# Reshaping a nanobody against a dehydratase β-sheet

A glutamate stood out from a β-sheet of 3-hydroxybutyryl-CoA dehydratase from *Rhodoblastus*, with an arginine, a tyrosine and a leucine nearby. This surface was the target for a nanobody (VHH). All structures and binding outcomes below came from computation, not measurement.

Target sequence: MTAKWKTYYFEDLSLGMRETIAKTVTHDDIVSFAHLSGDHNPLHLDDDFAAQTQFGKRIAHGLFTASLISAVIGTHMPGPGAIYLQQSLTFKGPVHIGDEVIVSVEVAELIERGARCKLYCLATVAGKPVLEGDALVKVPARKTAAPKETAQA

Starting nanobody: QVQLQESGGGLVQPGGSLRLSCSASGSGLFSYRAGWYRQALGKQRELVANIYRSGTATYIDSVKGRFTISRDNAKNMVYLQMNSLKPEDTAVYFCNAEGLTGRHPGDTLDYWGQGTQVTVSS

The two are predicted to dock like this:
Amino acid sequence: MTAKWKTYYFEDLSLGMRETIAKTVTHDDIVSFAHLSGDHNPLHLDDDFAAQTQFGKRIAHGLFTASLISAVIGTHMPGPGAIYLQQSLTFKGPVHIGDEVIVSVEVAELIERGARCKLYCLATVAGKPVLEGDALVKVPARKTAAPKETAQA
Amino acid sequence: QVQLQESGGGLVQPGGSLRLSCSASGSGLFSYRAGWYRQALGKQRELVANIYRSGTATYIDSVKGRFTISRDNAKNMVYLQMNSLKPEDTAVYFCNAEGLTGRHPGDTLDYWGQGTQVTVSS
Repeated sequence: MTAKWKTYYFEDLSLGMRETIAKTVTHDDIVSFAHLSGDHNPLHLDDDFAAQTQFGKRIAHGLFTASLISAVIGTHMPGPGAIYLQQSLTFKGPVHIGDEVIVSVEVAELIERGARCKLYCLATVAGKPVLEGDALVKVPARKTAAPKETAQA
Repeated sequence: QVQLQESGGGLVQPGGSLRLSCSASGSGLFSYRAGWYRQALGKQRELVANIYRSGTATYIDSVKGRFTISRDNAKNMVYLQMNSLKPEDTAVYFCNAEGLTGRHPGDTLDYWGQGTQVTVSS
């Protein structure tokens, strides 16, 4: 049976493993996110309004950028089967239409009880951090059989 | 060119403490993560602790509860406080820095210090 996706099981993870995606932000992305979320703040949608702000131009919703963390976690590492438990977010800078956002997650801690993984999350634009945080996820485990005496030593 | 300088190693009795310091020559060297590795005689270099730019710290199991990694961004410094030292902790300790470069988080440069000897006499 050939899988259409890759799943990292808890036993497949090690500290420092890193996965990355890239997304170029479009006008249509921002409009779609506004409609989906209900967040029609003119900072994201109206050039005249945004021009009067410290940003000067429209910016993407902070949570649009954050949603890309979910994409890495859900489709790359750990991938399908992971259950998202917690996410902290710190917004470090603006994201504009046309920016390429690069989002990475890295295994920062493995918690054997409950097969949980803490991921350090970072998003950058042109090498500058725009978003960072930590995610806690439950990871599928390959086996829960009683441990062999040598495997648990 | 030396970009990372470790200090604070030395000889200590079991149960003692040492504080290792790592200074960076420039402001960007720790911009993704910094860490401490160690290499005992005849063994491979192993991770001891990492600290990410956010302050999130991770440790290998054998040092949890005894070692604490920290950073001082204003001074471009990373520290490793080592308490309850054991003979098994004897090794050369290396500071490692990973800084963001270019356009991608995956575009990082690794820097390594020259190492500082920690000896826990039995």

Residues were numbered sequentially along each chain, without an antibody numbering scheme. Every change was made in the binder, and each mutant was built on and compared with the working design, the best so far.

Initially, binder Tyr32 (CDR1) and Tyr52 (CDR2) hydrogen-bonded to that glutamate, target Glu106. Binder Arg53 and Glu98 formed salt bridges with target Glu132 and Arg18, respectively.

## Ser54Lys/Thr56Ile

In CDR2, Ser54 rested against target Glu132, and Thr56 hydrogen-bonded to target Asp134. The Ser54Lys/Thr56Ile mutant was predicted to bind less tightly than the working design and was dropped. The lysine reached target Ser88 and formed a salt bridge with Asp134, while the isoleucine only packed against that aspartate. Replacing a hydroxyl with hydrocarbon beside a carboxylate may have cost more than the bridge repaid.

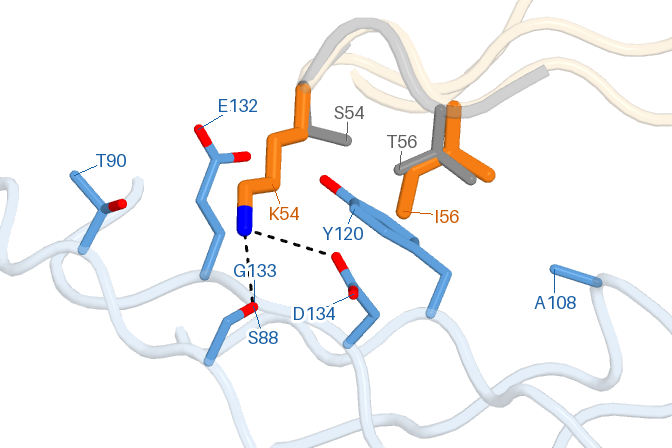
Ser54Lys/Thr56Ile near target Ser88, Glu132 and Asp134, with old side chains gray, new ones orange and target residues blue. The close-ups each come from a single predicted structure, whose polar contacts are dashed; a bond that most other predictions lack is treated as absent in the text.

## Ser54Arg/Pro105Leu

Ser54 lay against target Glu132, and Pro105 in CDR3 against target Ile102, Ser104 and Thr124. Predicted binding with Ser54Arg/Pro105Leu worsened sharply. The mutant had no reliable placement on the target and was discarded. Both replacements were bulkier, so crowding at either position was plausible.

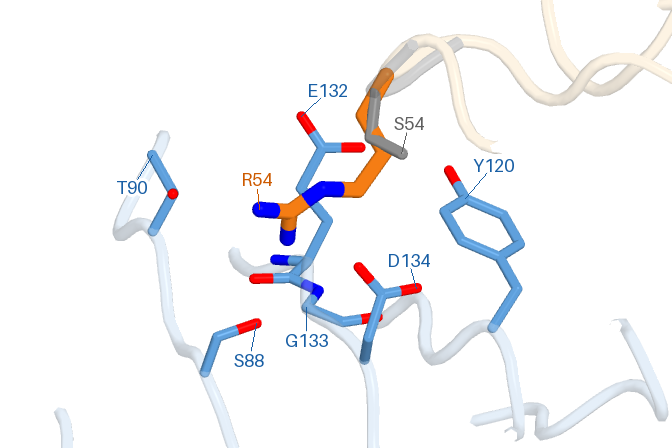
Ser54Arg near target Tyr120, Glu132 and Asp134.

## Gly106Asp

Gly106 in CDR3 only grazed target Arg18. With Gly106Asp in place, the binder roughly matched the working design in the prediction, and glycine was retained. The aspartate formed a salt bridge with Arg18 and a hydrogen bond to target Thr20, and binder Arg103 paired with target Glu100. Such exposed polar contacts may only have offset the cost of displacing water.

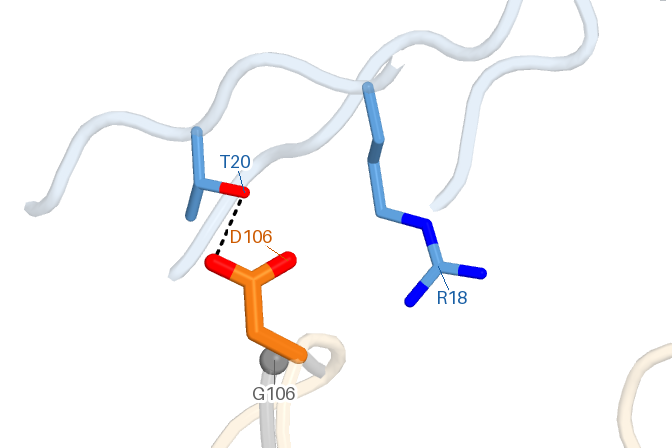
Gly106Asp beside target Arg18 and Thr20.

## Arg33Ser/Thr56Ile

Arg33 in CDR1 made marginal contact with target Glu106, and Thr56 hydrogen-bonded to target Asp134. Computed affinity following Arg33Ser/Thr56Ile decreased greatly, and the mutant was rejected. No dependable binding arrangement emerged. The pair removed a positive charge near one carboxylate and a hydroxyl from another, and either loss could have mattered.

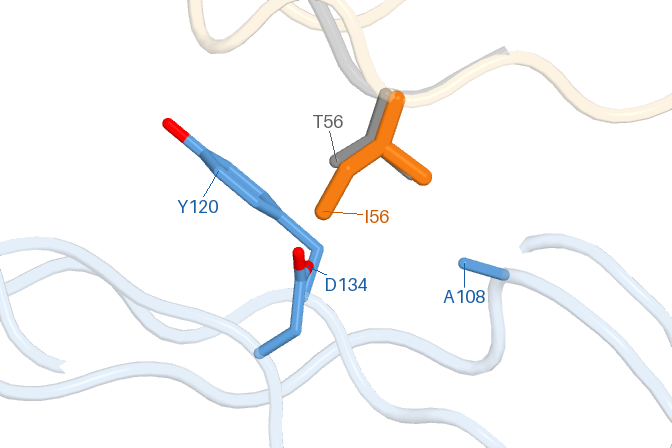
Thr56Ile near target Ala108, Tyr120 and Asp134, with the mutant laid onto the earlier design's pose.

## Tyr52Leu/Tyr59Thr

In CDR2, Tyr52 hydrogen-bonded to target Glu106 and packed against target Ala108 and Tyr120, whereas Tyr59 had no persistent contact. The Tyr52Leu/Tyr59Thr mutant was expected to bind far less tightly than the working design and was set aside. Its position on the target was uncertain. Leucine offered neither the ring nor the hydroxyl, making it the likelier cause, although Tyr59Thr could have disturbed the nanobody itself.

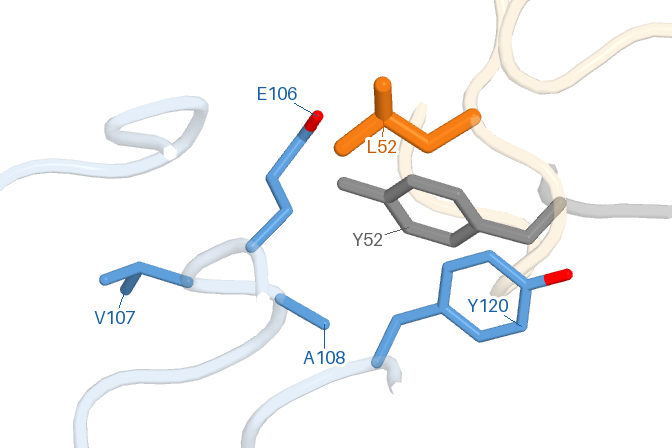
Tyr52Leu near target Glu106, Ala108 and Tyr120.

## Arg33Lys

Arg33 scarcely reached target Glu106. Modelled binding with Arg33Lys improved, and this mutant became the working design. The lysine formed a salt bridge with Glu106, despite lying near the like-charged target Arg18, and binder Thr58 gained contact with target Leu15. A compact ammonium group probably fitted beside the glutamate more easily than arginine's broad guanidinium.

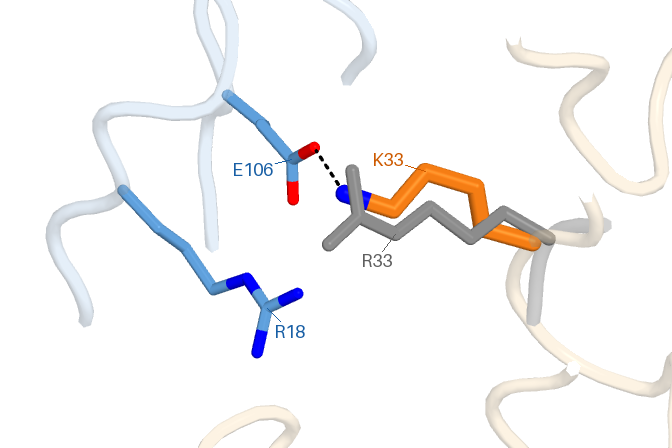
Arg33Lys beside target Arg18 and Glu106.

## Tyr52Arg/Ser54Arg

Tyr52 bonded to target Glu106 and lay on target Ala108 and Tyr120, while Ser54 now only brushed target Tyr120 and Glu132. With Tyr52Arg/Ser54Arg in place, the binder was predicted to underperform the working design by a wide margin, and both changes were abandoned. It found no convincing pose. Although arginines could complement this acidic patch, their charge apparently could not make up for a lost ring or added bulk.

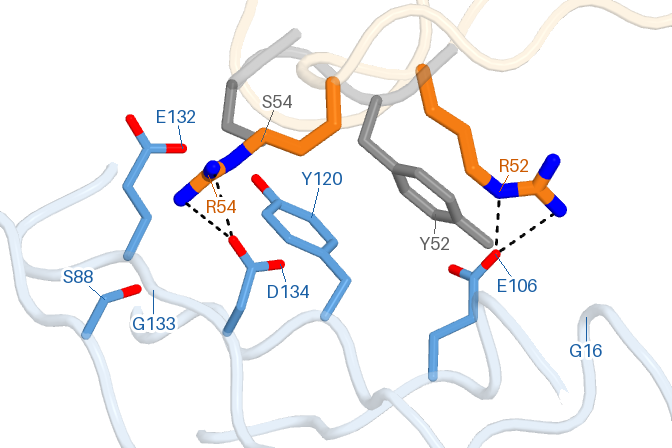
Tyr52Arg/Ser54Arg near target Glu106, Tyr120, Glu132 and Asp134.

## Tyr52Asn

Here Tyr52, with its contacts to target Glu106, Ala108 and Tyr120, was changed alone. Predicted affinity following Tyr52Asn decreased steeply, so tyrosine stayed. Again, no trustworthy complex formed. Asparagine could donate a hydrogen bond but lacked the reach and flat surface of tyrosine. Together with the leucine and arginine mutants, this suggested that the position needed aromatic packing and a well-placed donor.

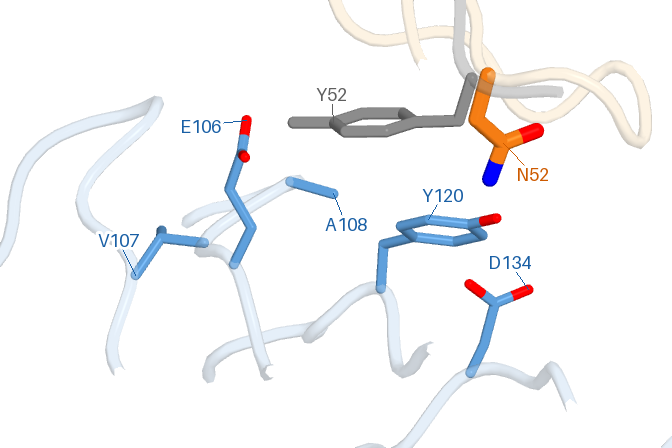
Tyr52Asn near target Glu106, Ala108 and Tyr120, with the mutant laid onto the earlier design's pose.

## Ser54Gly/Gly102Pro

Ser54 lightly touched target Tyr120 and Glu132, and Gly102 in CDR3 skimmed target Ala126 and Gly127. The Ser54Gly/Gly102Pro mutant was predicted to bind more tightly and became the working design, retaining Lys33. The Gly54 backbone hydrogen-bonded to Glu132, and Pro102 packed against Ala126. Glycine may have let CDR2 approach more closely, and proline may have stiffened CDR3, but their contributions were not separated.

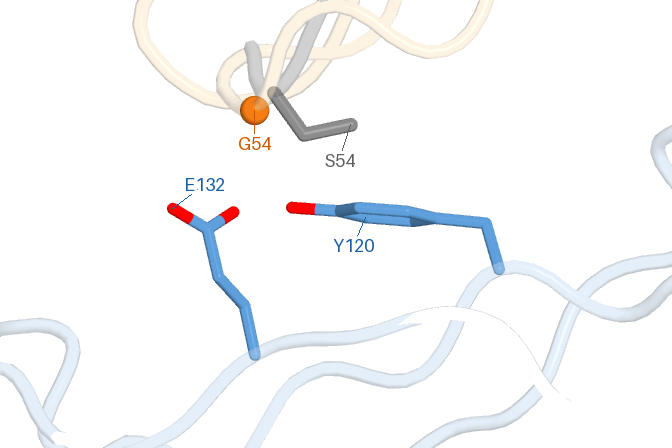
Ser54Gly beside target Tyr120 and Glu132.

## Leu100Pro/Pro105Ala

In CDR3, Leu100 covered target Leu122, Thr124 and Pro129, and Pro105 touched target Ile102. Computed binding with Leu100Pro/Pro105Ala worsened greatly, and neither change was kept. Pro100 made only glancing contact with target Arg18 and Leu122, Ala105 made no lasting contact, and binder Tyr32 lost a hydrogen bond to Arg18. Moving a proline within the loop probably reshaped it as well as stripping away nonpolar contact.

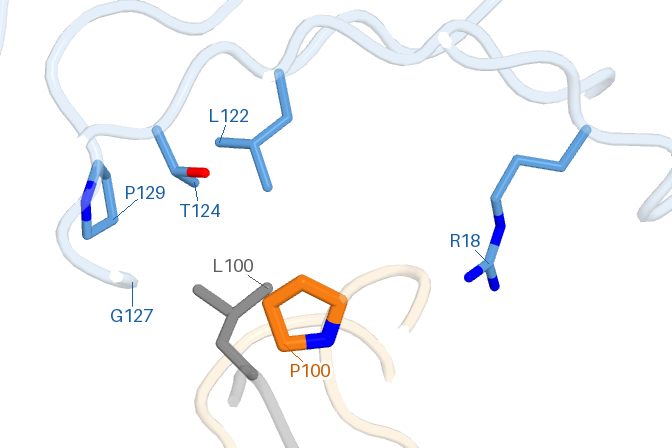
Leu100Pro near target Arg18, Leu122, Thr124 and Pro129.

## Thr58Ala/Pro105Ser

Thr58 in CDR2 touched target Leu15 and hydrogen-bonded to the backbone of target Ala108, while Pro105 rested on target Ile102. With Thr58Ala/Pro105Ser in place, the binder about matched the working design in the model and was not adopted. Ala58 and Ser105 merely grazed Ala108 and Ile102, respectively. The weakened contacts were apparently dispensable in this setting.

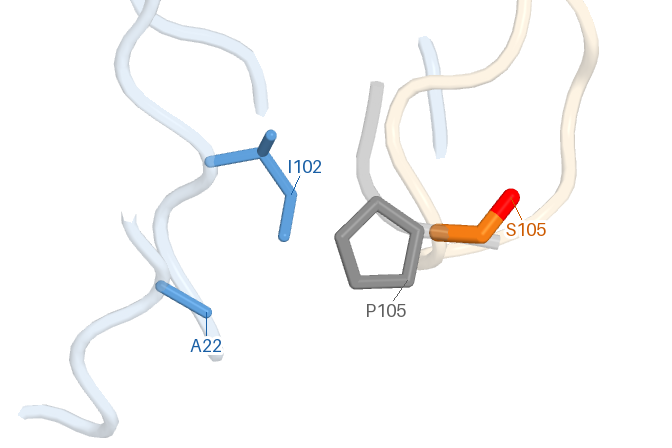
Pro105Ser near target Ala22 and Ile102.

## Tyr32Pro/Thr101Ser

Tyr32 hydrogen-bonded to target Arg18 and Glu106 and packed against target Tyr120 and Leu122, whereas Thr101 in CDR3 hardly met target Gly127. Expected affinity following Tyr32Pro/Thr101Ser decreased drastically, and the mutant was discarded. It could not be placed with confidence. Losing the central tyrosine seemed the likelier cause, since proline removed both ring and hydroxyl while constraining the CDR1 backbone.

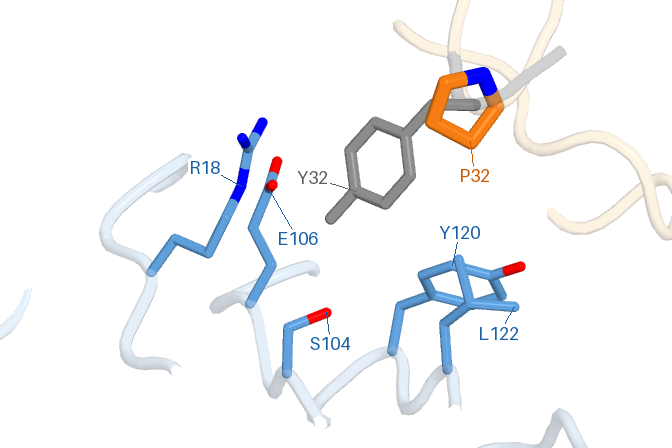
Tyr32Pro near target Arg18, Glu106, Tyr120 and Leu122, with the mutant laid onto the earlier design's pose.

## Thr58Ala

Thr58, which touched target Leu15 and bonded to the backbone of target Ala108, was next changed alone. The Thr58Ala mutant was predicted to bind about as well as the working design, which stood unchanged. The alanine packed against Ala108, suggesting that a small nonpolar contact could substitute for the hydrogen bond here.

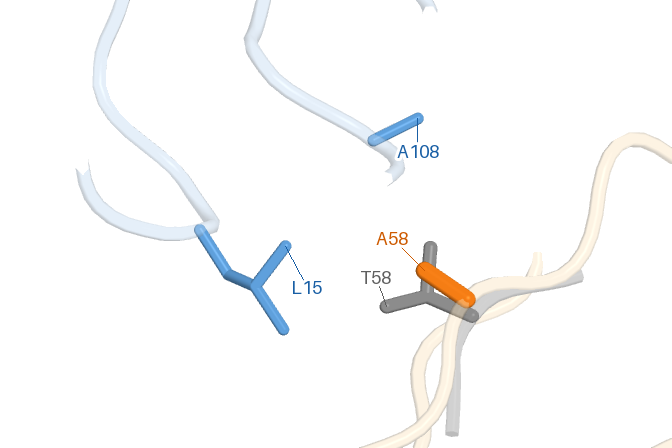
Thr58Ala beside target Leu15 and Ala108.

## Pro105Ser/Gly106Ser

Pro105 lay on target Ile102, and Gly106 brushed target Thr20 and Ile102. Modelled binding with Pro105Ser/Gly106Ser worsened, and the pair was dropped. Neither serine held a target contact, and binder Thr56 and Thr58 lost their packing on target Asp134 and Leu15, respectively. Because Ser105 and Asp106 had each been tolerated earlier, the loop may have shifted only when both positions changed, though Gly106Ser was never tested alone.

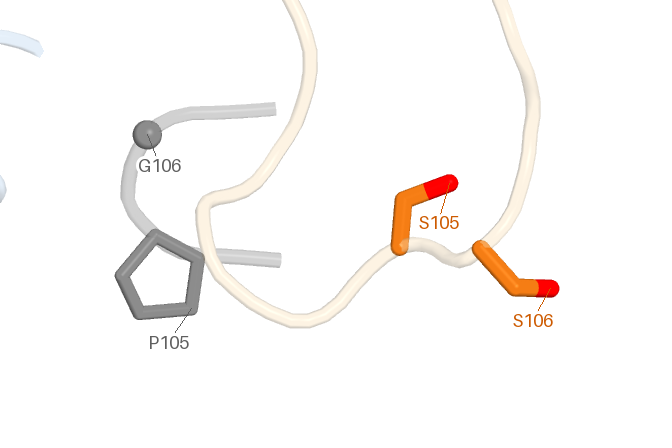
Pro105Ser/Gly106Ser, with the old binder laid onto the new pose and no target residue close enough to draw.

## Thr58Ser/His104Ser

Thr58 contacted target Leu15 and the backbone of target Ala108, while His104 in CDR3 had no consistent partner by this stage. With Thr58Ser/His104Ser in place, the binder was predicted to outperform the working design and replaced it. Ser58 kept the hydrogen bond to Ala108 and packed against it. In CDR3, the backbones of Ser104, Pro102 and Pro105 gained hydrogen bonds to target Thr124, Gly127 and Arg18, respectively. Removing the histidine ring may have let the loop settle closer, although neither change was isolated.

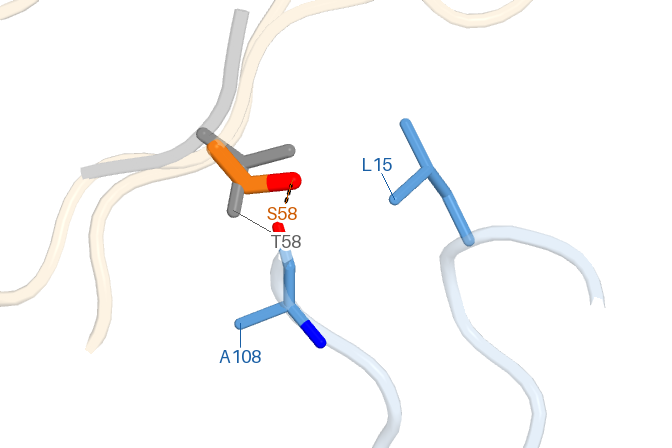
Thr58Ser beside target Leu15 and Ala108.

## Arg53Gly/Leu100Val

Arg53 in CDR2 formed a salt bridge with target Glu132 and packed on target Leu122 and Pro129, despite the nearby positive charge of target Lys92. Leu100 also lay on Pro129. Computed affinity following Arg53Gly/Leu100Val decreased sharply, and the mutant was rejected. Both new residues made only faint contacts, and binder Pro102 lost its backbone bond to target Gly127. Glycine supplied neither the charge nor the long aliphatic stem of arginine, which probably explained part of the loss.

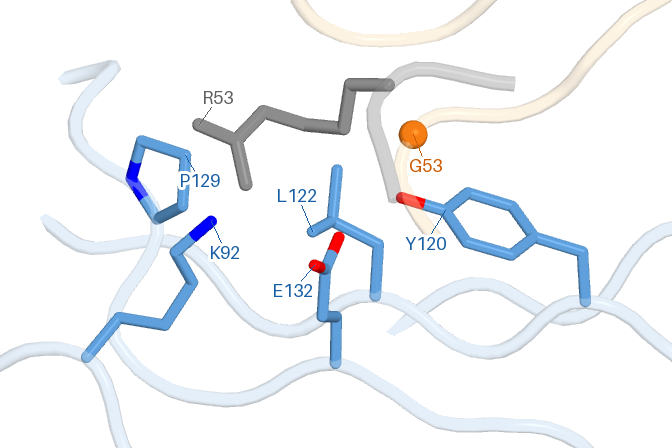
Arg53Gly near target Lys92, Leu122, Pro129 and Glu132.

## Leu100Val

Leu100, resting on target Pro129, was then shortened alone. The Leu100Val mutant was expected to bind less tightly than the working design, so leucine remained. Valine packed on target Gly127 instead, and the backbone bonds from binder Pro102 and Pro105 disappeared. Leucine's reach apparently helped position the loop. The larger predicted loss in the preceding mutant suggested that Arg53 mattered in its own right.

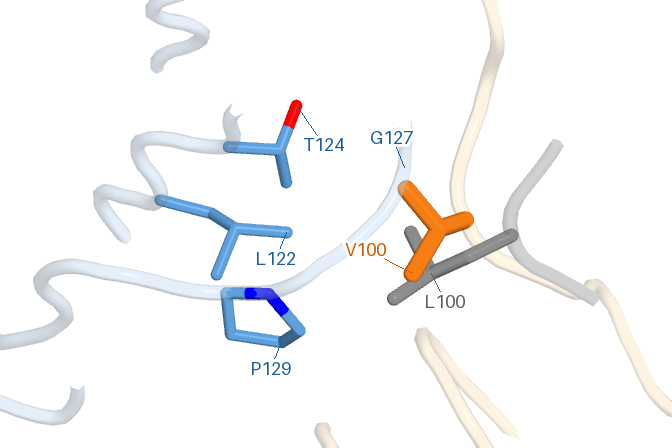
Leu100Val near target Leu122, Thr124, Gly127 and Pro129.

## The final design and what the site favored

The best design carried Arg33Lys/Ser54Gly/Thr58Ser/Gly102Pro/His104Ser. It had a confidently modelled interface and was predicted to bind far better than the starting nanobody.

Final nanobody: QVQLQESGGGLVQPGGSLRLSCSASGSGLFSYKAGWYRQALGKQRELVANIYRGGTASYIDSVKGRFTISRDNAKNMVYLQMNSLKPEDTAVYFCNAEGLTPRSPGDTLDYWGQGTQVTVSS

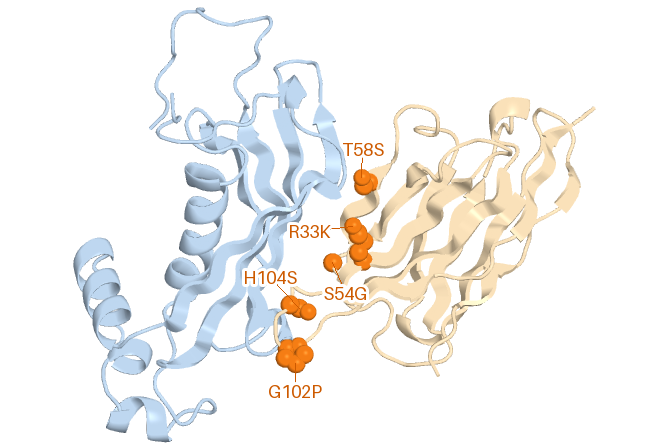
The final complex, with the target pale blue, the binder pale orange and side chains that differ from the start as orange spheres.

The predictions favored a binder centered on target Glu106. Tyrosines at binder positions 32 and 52 bonded to it while covering target Tyr120 and its neighbors, and lysine served better than arginine at position 33. Binder Arg53 supplied charge for target Glu132 and packing for target Leu122 and Pro129, while position 100 preferred leucine's nonpolar reach. Binder Glu98 paired with target Arg18 and Thr56 offered a hydroxyl to target Asp134, though neither was tested alone.

Around this core, the predictions favored small residues at binder positions 54, 58 and 104 and proline at 102, in combinations that brought the backbone into hydrogen-bonding range. They disfavored mutants that replaced either central tyrosine, shortened Arg53 or Leu100, or altered Pro105 and Gly106 together. Long basic residues at 54 and isoleucine at 56 also appeared only in mutants predicted to bind less well. An added salt bridge was not enough by itself, and close fit appeared to matter more than extra charge.